The target is a transcription elongation factor from Flavobacterium, or possibly one domain of it.

Target sequence: MDKSKILTEIAAALQEHIRHIEASVTRYKLASDIDDDDTMDPEDLSRQAEASDMQLRFEQLLLQAKEQEFFIMDHDDENHDSIVPGALIETDSHYIYIGISVPSFQLEDKTVLTISEKAPAYLAMRGKKPGDTLELGEHYYKIVSIL

The starting design was a 94-residue minibinder: SLDKEKMDKFVLMGMDPFEFVDLQIDELEEQGITNPKDIFKFLKEILKFLKKNANILGYSESALKNLEKAFKKQAKKGDPEEFIFELKEFLANQ

Predicted complex (target, then binder):
């Protein structure tokens, strides 16, 4: 599979994740905005504060997800022969992209994983080459290629 | 049901625990699971996962004990939504 095509699918998955976070920001923003201040009791004020806390957390996640978009754009024309940020690793069952962390998804017969450069999995796989075995949790995967 | 393989991979991949748990709860809701007992069974598996991975995640033992107290309290009341909020607040402040 071409690296460019796989990165397009990763970017699409990240866009869907961003849309989900944006919907959550909107939902909690609406929940934190009470239209009738004169009728608020302590329970209503507590719920408003809780919704505001959730809104702030999702806004932080949104900023992080947008930074991941910039990471993909900054690295999308790179080719690598070692496991570094921006590299795409193909195994017998997975595609693994280094540098961001979003929910996994299926692409044809393989699972796409994204692994941040701070993750224990990335730190454990540095220095490995095609033909080597990766240990991810309780599973072992053979590296086919690095791009 | 909770996919333990996904959970183990998430810890290794470096995803934010608040983000991961939020997605798992959304997935539960999309499956149409509304029975409080089934929701608490799901939430108990999340709690077990956080405890198993406390060292890697950097969670203190006292913070996890407080979260366990909250789980038992809300499970007795049958109020999974209140525990979900408490869980998310715990994760947001770590």

On one side of the site, the target's helices presented Met54, Phe58 and Leu61 among polar and charged residues such as His17, Arg47, Asp53 and Arg57. On the other lay the Ser101 to Pro103 loop, the strand carrying Leu113 and Thr114, and nearby Ala121 and Leu136. Nothing was measured in a lab: every structure and outcome here was computed.

## Mutant 1: Lys9Arg, Met15Pro, Glu19Arg

The binder's Lys9 grazed target Leu113, Met15 packed against target Val102 and Pro103, and Glu19 hydrogen-bonded to target His17. Replacing them put the mutant behind the starting design in the prediction, with no reliable pose. Proline may have distorted the loop, or arginine may have suited His17 poorly.

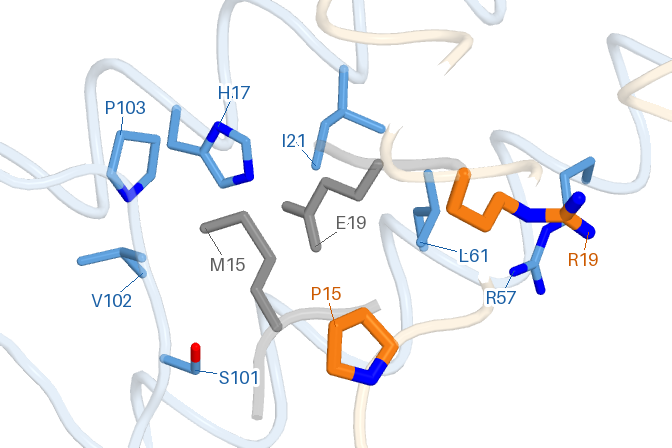
Glu19Arg and Met15Pro overlaid on the earlier pose near target His17 and Val102, with old side chains gray, new ones orange and target residues blue. Throughout, dashed lines are the polar contacts of just the one model drawn; the text goes by what most predictions agree on, which may be fewer bonds.

## Mutant 2: Met15His, Phe18Asp, Glu19Leu

Alongside Met15 and Glu19, this mutant replaced Phe18, which lay against target Met54, Arg57, Phe58 and Leu61. It ranked lower than the start and could not be placed confidently. Putting a charge on that largely greasy patch was a plausible cause, though not an isolated one.

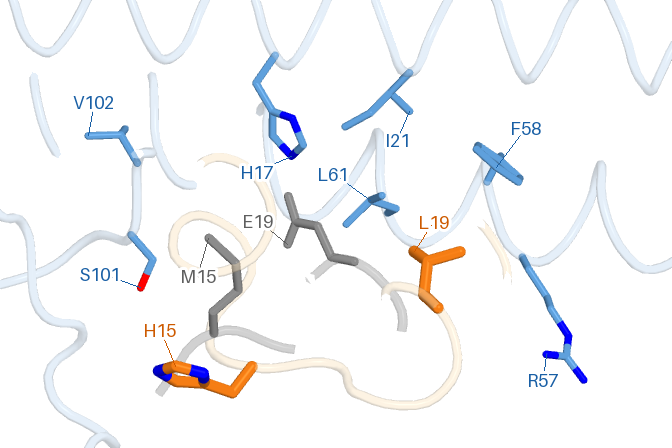
Met15His and Glu19Leu near target His17, Leu61 and Val102.

## Mutant 3: Lys88Gly, Glu89Met

Binder residues Lys88 and Glu89 both leaned on target Met54, with Glu89 close to the like charge of target Asp53. Together the changes were predicted to impair binding, and the pose became uncertain. Glycine offers no side chain for packing and tends to loosen helices, which may have outweighed any relief from repulsion.

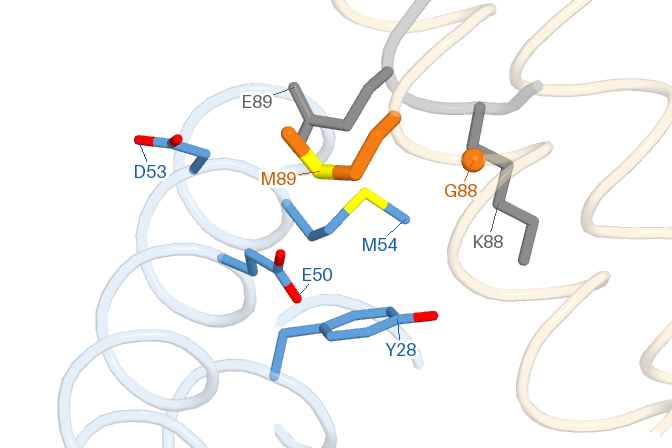
Glu89Met and Lys88Gly near target Asp53 and Met54.

## Mutant 4: Ala92Pro

Ala92, near the end of the binder's fifth helix, only brushed target Arg57. The proline version was a poorer predicted binder, with no dependable pose. Lacking a backbone amide hydrogen, proline probably disturbed the helix end.

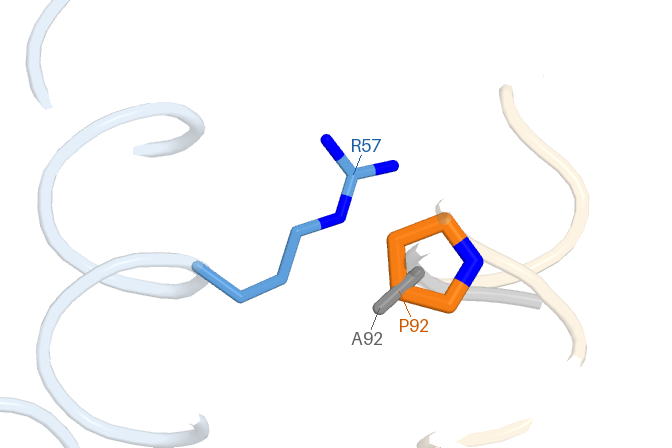
Ala92Pro overlaid on the earlier pose beside target Arg57.

## Mutant 5: Met13Gln, Glu89Met

The binder's Met13 rested on target Leu113 and made a backbone hydrogen bond with target Ser116, while Glu89 sat by target Asp53 and Met54. This pair came out far ahead in the prediction and became the running best.

Gln13 kept the old contacts and added hydrogen bonds to target Thr114 and to the backbone of Val102 and Thr114. Met89 still packed on Met54, without the charge conflict. Either could explain the gain: an amide can donate and accept hydrogen bonds, and methionine suits a nonpolar neighbor.

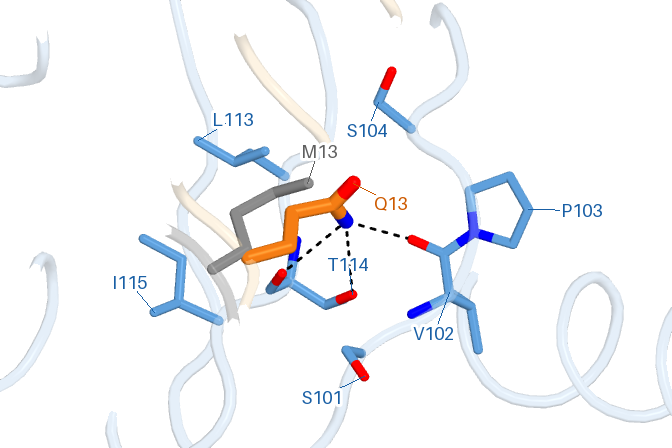
Met13Gln among target Val102, Leu113 and Thr114.

## Mutant 6: Leu12Ala, Asp22Glu, Glu82Arg

In the running best, Leu12 packed against target Ala121 and Leu136, Asp22 lay on target Phe58, and Glu82 formed a salt bridge with target Arg47. The mutant ranked lower. Ala12 hardly reached its neighbors and Arg82 lost the bridge. New salt bridges, including one from Glu22 to target Arg27, apparently did not compensate.

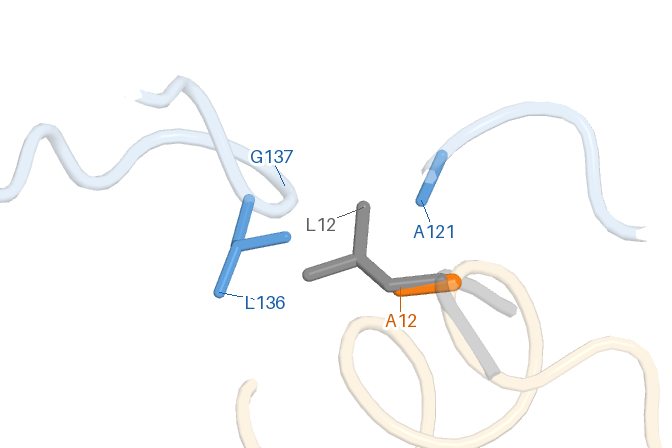
Leu12Ala beside target Ala121 and Leu136.

## Mutant 7: Met15Asn

Met15, in a binder loop, lay along target Ser101, Val102 and Pro103. Asparagine here was predicted to impair binding severely, leaving no trustworthy pose. A short polar side chain probably could not replace methionine's nonpolar contact with valine and proline.

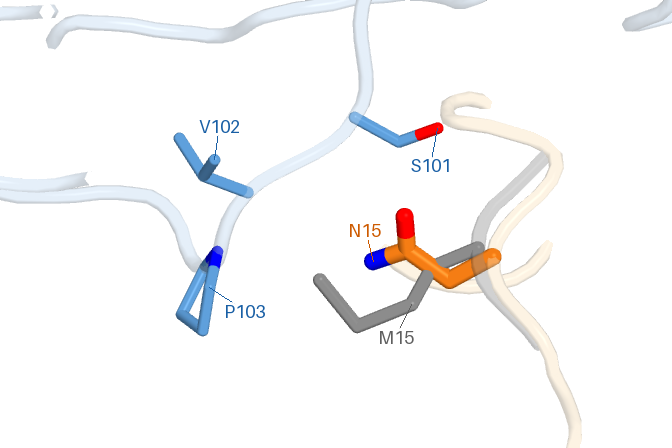
Met15Asn beside target Ser101, Val102 and Pro103.

## Mutant 8: Leu12Gln, Asp16Ile

The binder's Leu12 covered target Ala121 and Leu136, and Asp16 paired with target Arg57. With both replaced, the design fell far behind in the prediction and had no settled pose. Each change plausibly mismatched its surroundings, putting a polar group on a greasy patch and a greasy group beside a charge.

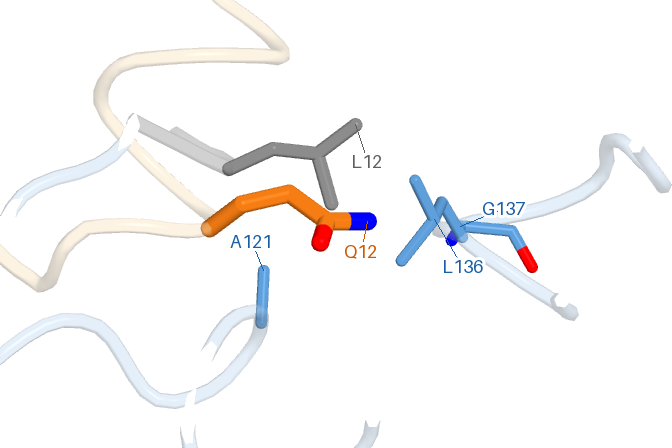
Leu12Gln overlaid on the earlier pose near target Ala121 and Leu136.

## Mutant 9: Ala92Ile

The binder's Ala92 now touched target Arg57 and hydrogen-bonded to it through the backbone. Isoleucine gave a better predicted binder, which became the running best. Ile92 packed against target Asp53, Met54 and Arg57, so the larger side chain probably helped by covering more surface, including the nonpolar stems of charged residues.

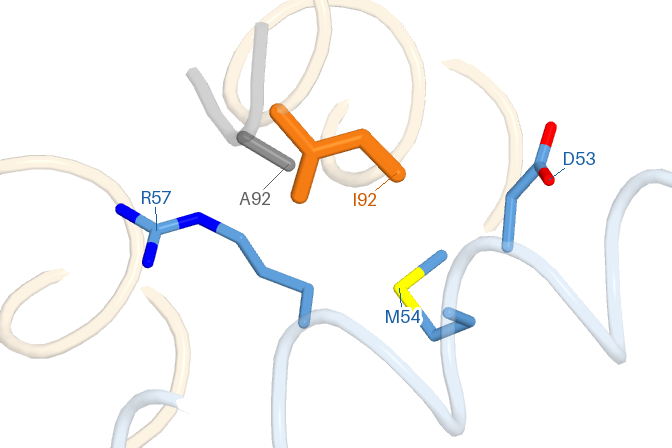
Ala92Ile against target Asp53, Met54 and Arg57.

## Mutant 10: Asp16Arg, Glu82Lys

The binder's Asp16 and Glu82 formed salt bridges with target Arg57 and Arg47, respectively. Reversing both charges ranked far lower, and no convincing pose emerged. Two attractions had presumably become repulsions, though their separate costs were unknown.

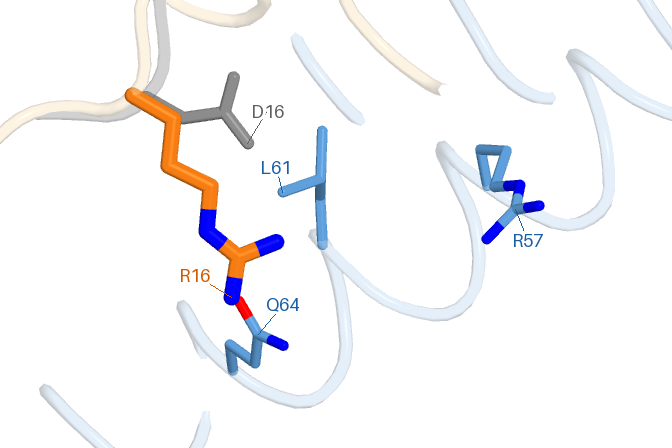
Asp16Arg near target Arg57, Leu61 and Gln64.

## Mutant 11: Gln13Glu, Leu23Glu

Gln13 hydrogen-bonded to the target backbone at Val102 and Thr114, and Leu23 packed against target His17 and Pro103. The double glutamate was a much poorer predicted binder, without a reliable pose. Glutamate's side chain cannot donate hydrogen bonds as glutamine's does, and both new charges may have been costly to bury.

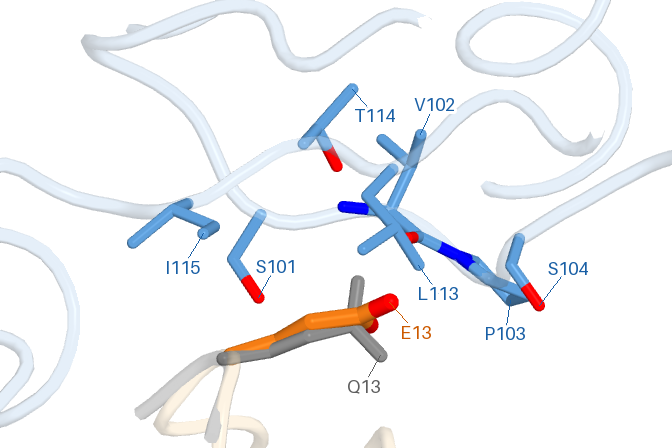
Gln13Glu near target Val102, Leu113 and Thr114.

## Mutant 12: Gln13Phe, Lys88Gly, Met89Phe

Besides Gln13 with its hydrogen bonds, this mutant replaced Lys88, on target Met54, and Met89, on target Glu50 and Met54. It came out far behind in the prediction. The binder shifted, and Phe13 packed against target Leu113, Ile115, Ala121 and Leu136 without glutamine's bonds. Gly88 and Phe89 largely let go of Met54, so losses on both sides of the site probably contributed.

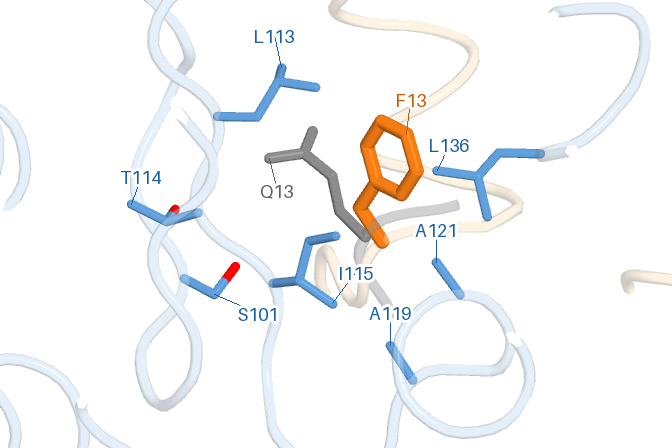
Gln13Phe among target Leu113, Ile115, Ala121 and Leu136.

## Mutant 13: Lys88Gly

Here the only change was at the binder's Lys88, which rested on target Met54. The design ranked far lower. Gly88 scarcely touched Met54, suggesting that lysine's long stem supplied useful packing, helix stability or both. This change could also have accounted for much of the loss in mutants 3 and 12.

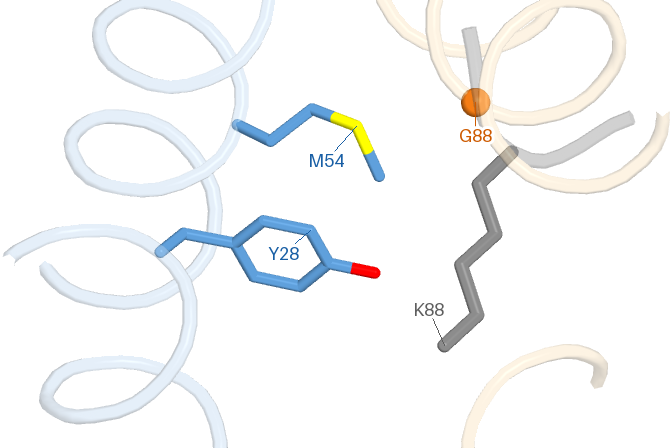
Lys88Gly near target Tyr28 and Met54.

## Mutant 14: Lys44Leu, Phe83Ala, Phe85Met

The binder's Lys44 and Phe83 had no lasting contact with the target, whereas Phe85 packed against target Glu50 and Met54. The combination was predicted to improve binding and became the running best. Met85 kept only the Met54 contact, Leu44 and Ala83 stayed off the interface, and binder Lys9 lost a hydrogen bond to target His94. The contacts did not explain the gain.

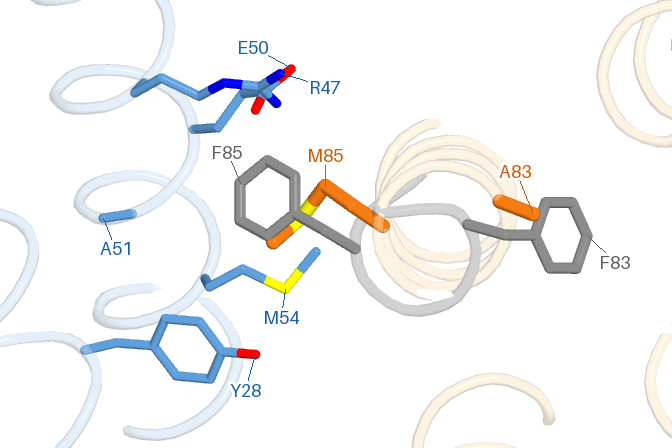
Phe85Met and Phe83Ala, shown with target Arg47, Glu50 and Met54.

## Mutant 15: Leu12Gln

The binder's Leu12 still sat on target Ala121 and Leu136. Glutamine alone made a far poorer predicted binder. The pose moved, leaving Gln12 just grazing target Thr111, while Gln13 lost a hydrogen bond to target Thr114 and Met15 left target Val102. Leucine's nonpolar contact seemed to hold its neighbors in position too.

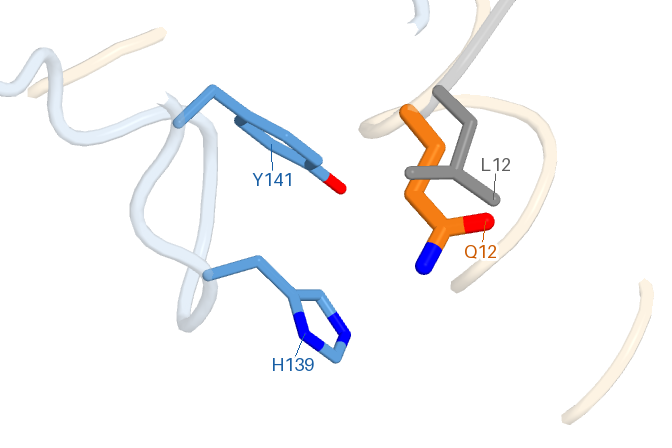
Leu12Gln near target His139 and Tyr141, with the old binder overlaid on the new pose.

## Mutant 16: Gln13Met, Lys88Asp, Met89Lys

Gln13 bonded to target Val102 and Thr114. Lys88 and Met89 both touched target Met54, with Lys88 near the like charge of target Arg27 and Met89 also on target Glu50 and Asp53. The changes were predicted to impair binding sharply, and the pose was unresolved. Losing the amide's bonds and crowding charges around Met54 were both plausible causes.

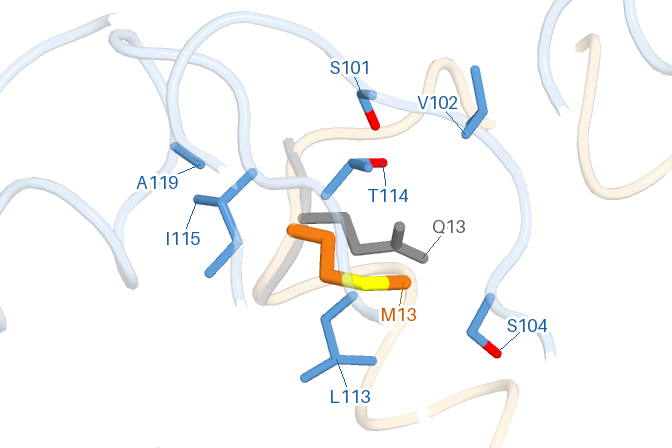
Gln13Met near target Val102, Leu113 and Thr114.

## Mutant 17: Leu12Ile

This change swapped the binder's Leu12, on target Ala121 and Leu136, for its isomer. The prediction was essentially level, so leucine stayed. Ile12 kept both contacts and also reached target Ile115, suggesting that nonpolar bulk mattered more than exact branching.

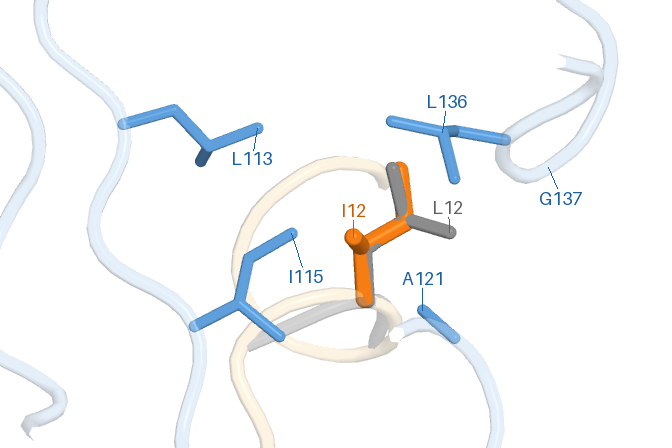
Leu12Ile among target Ile115, Ala121 and Leu136.

## Mutant 18: Glu19Val, Asp22Thr, Ile92Trp

The binder's Glu19 hydrogen-bonded to target His17, Asp22 lay on target Phe58, and Ile92 covered target Asp53, Met54 and Arg57. The mutant ranked far lower. Thr22 stayed on Phe58, but Val19 lost His17 and Trp92 lay over target Arg57, Gln60 and Leu61. Binder residues Asp16 and Phe18 both lost their hold on Arg57, perhaps displaced by the bulky ring, and new salt bridges elsewhere did not make up the difference.

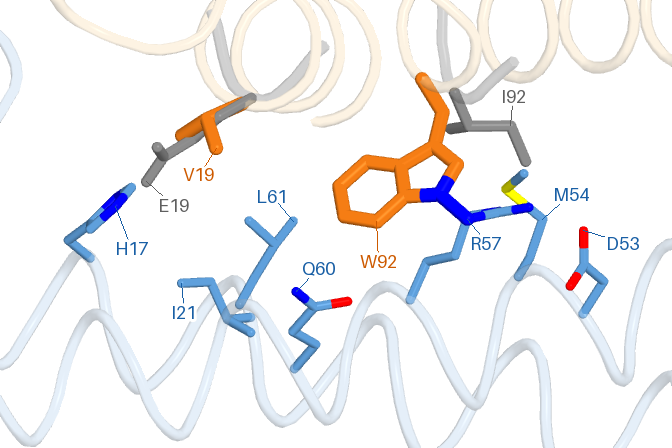
Ile92Trp and Glu19Val near target His17, Arg57 and Leu61.

## What this target wants

The best design overall was mutant 14, carrying Met13Gln, Lys44Leu, Phe83Ala, Phe85Met, Glu89Met and Ala92Ile. It ranked far higher than the start, with a confidently predicted interface.

Final sequence: SLDKEKMDKFVLQGMDPFEFVDLQIDELEEQGITNPKDIFKFLLEILKFLKKNANILGYSESALKNLEKAFKKQAKKGDPEEAIMELKMFLINQ

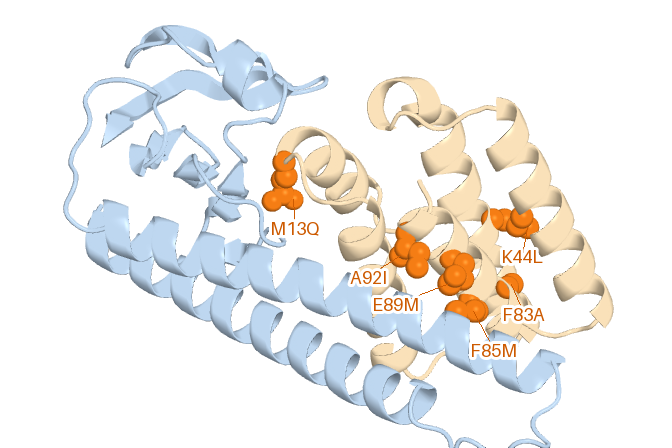
The final complex, with the target pale blue, the binder pale orange and side chains that differ from the start as orange spheres.

On the target's loop and strand side, the predictions favored leucine or isoleucine at binder position 12 and methionine at 15. Polar replacements at either were costly on their own. Between them, they favored glutamine at 13, bonding to the target backbone, although it was never changed alone.

On the helical side, they favored covering target Met54 with the binder's Phe18, Met85, Lys88, Met89 and Ile92, with single changes supporting Lys88 and Ile92 directly. Around that patch, the favored designs kept Asp16 and Glu82 opposite target Arg57 and Arg47, and Glu19 and Leu23 against target His17, though this evidence came from combined changes.

The predictions argued against glycine at 88 and proline at 92 and, less directly, against reversing those acidic charges, placing a charge on the nonpolar patches or enlarging position 92 to tryptophan.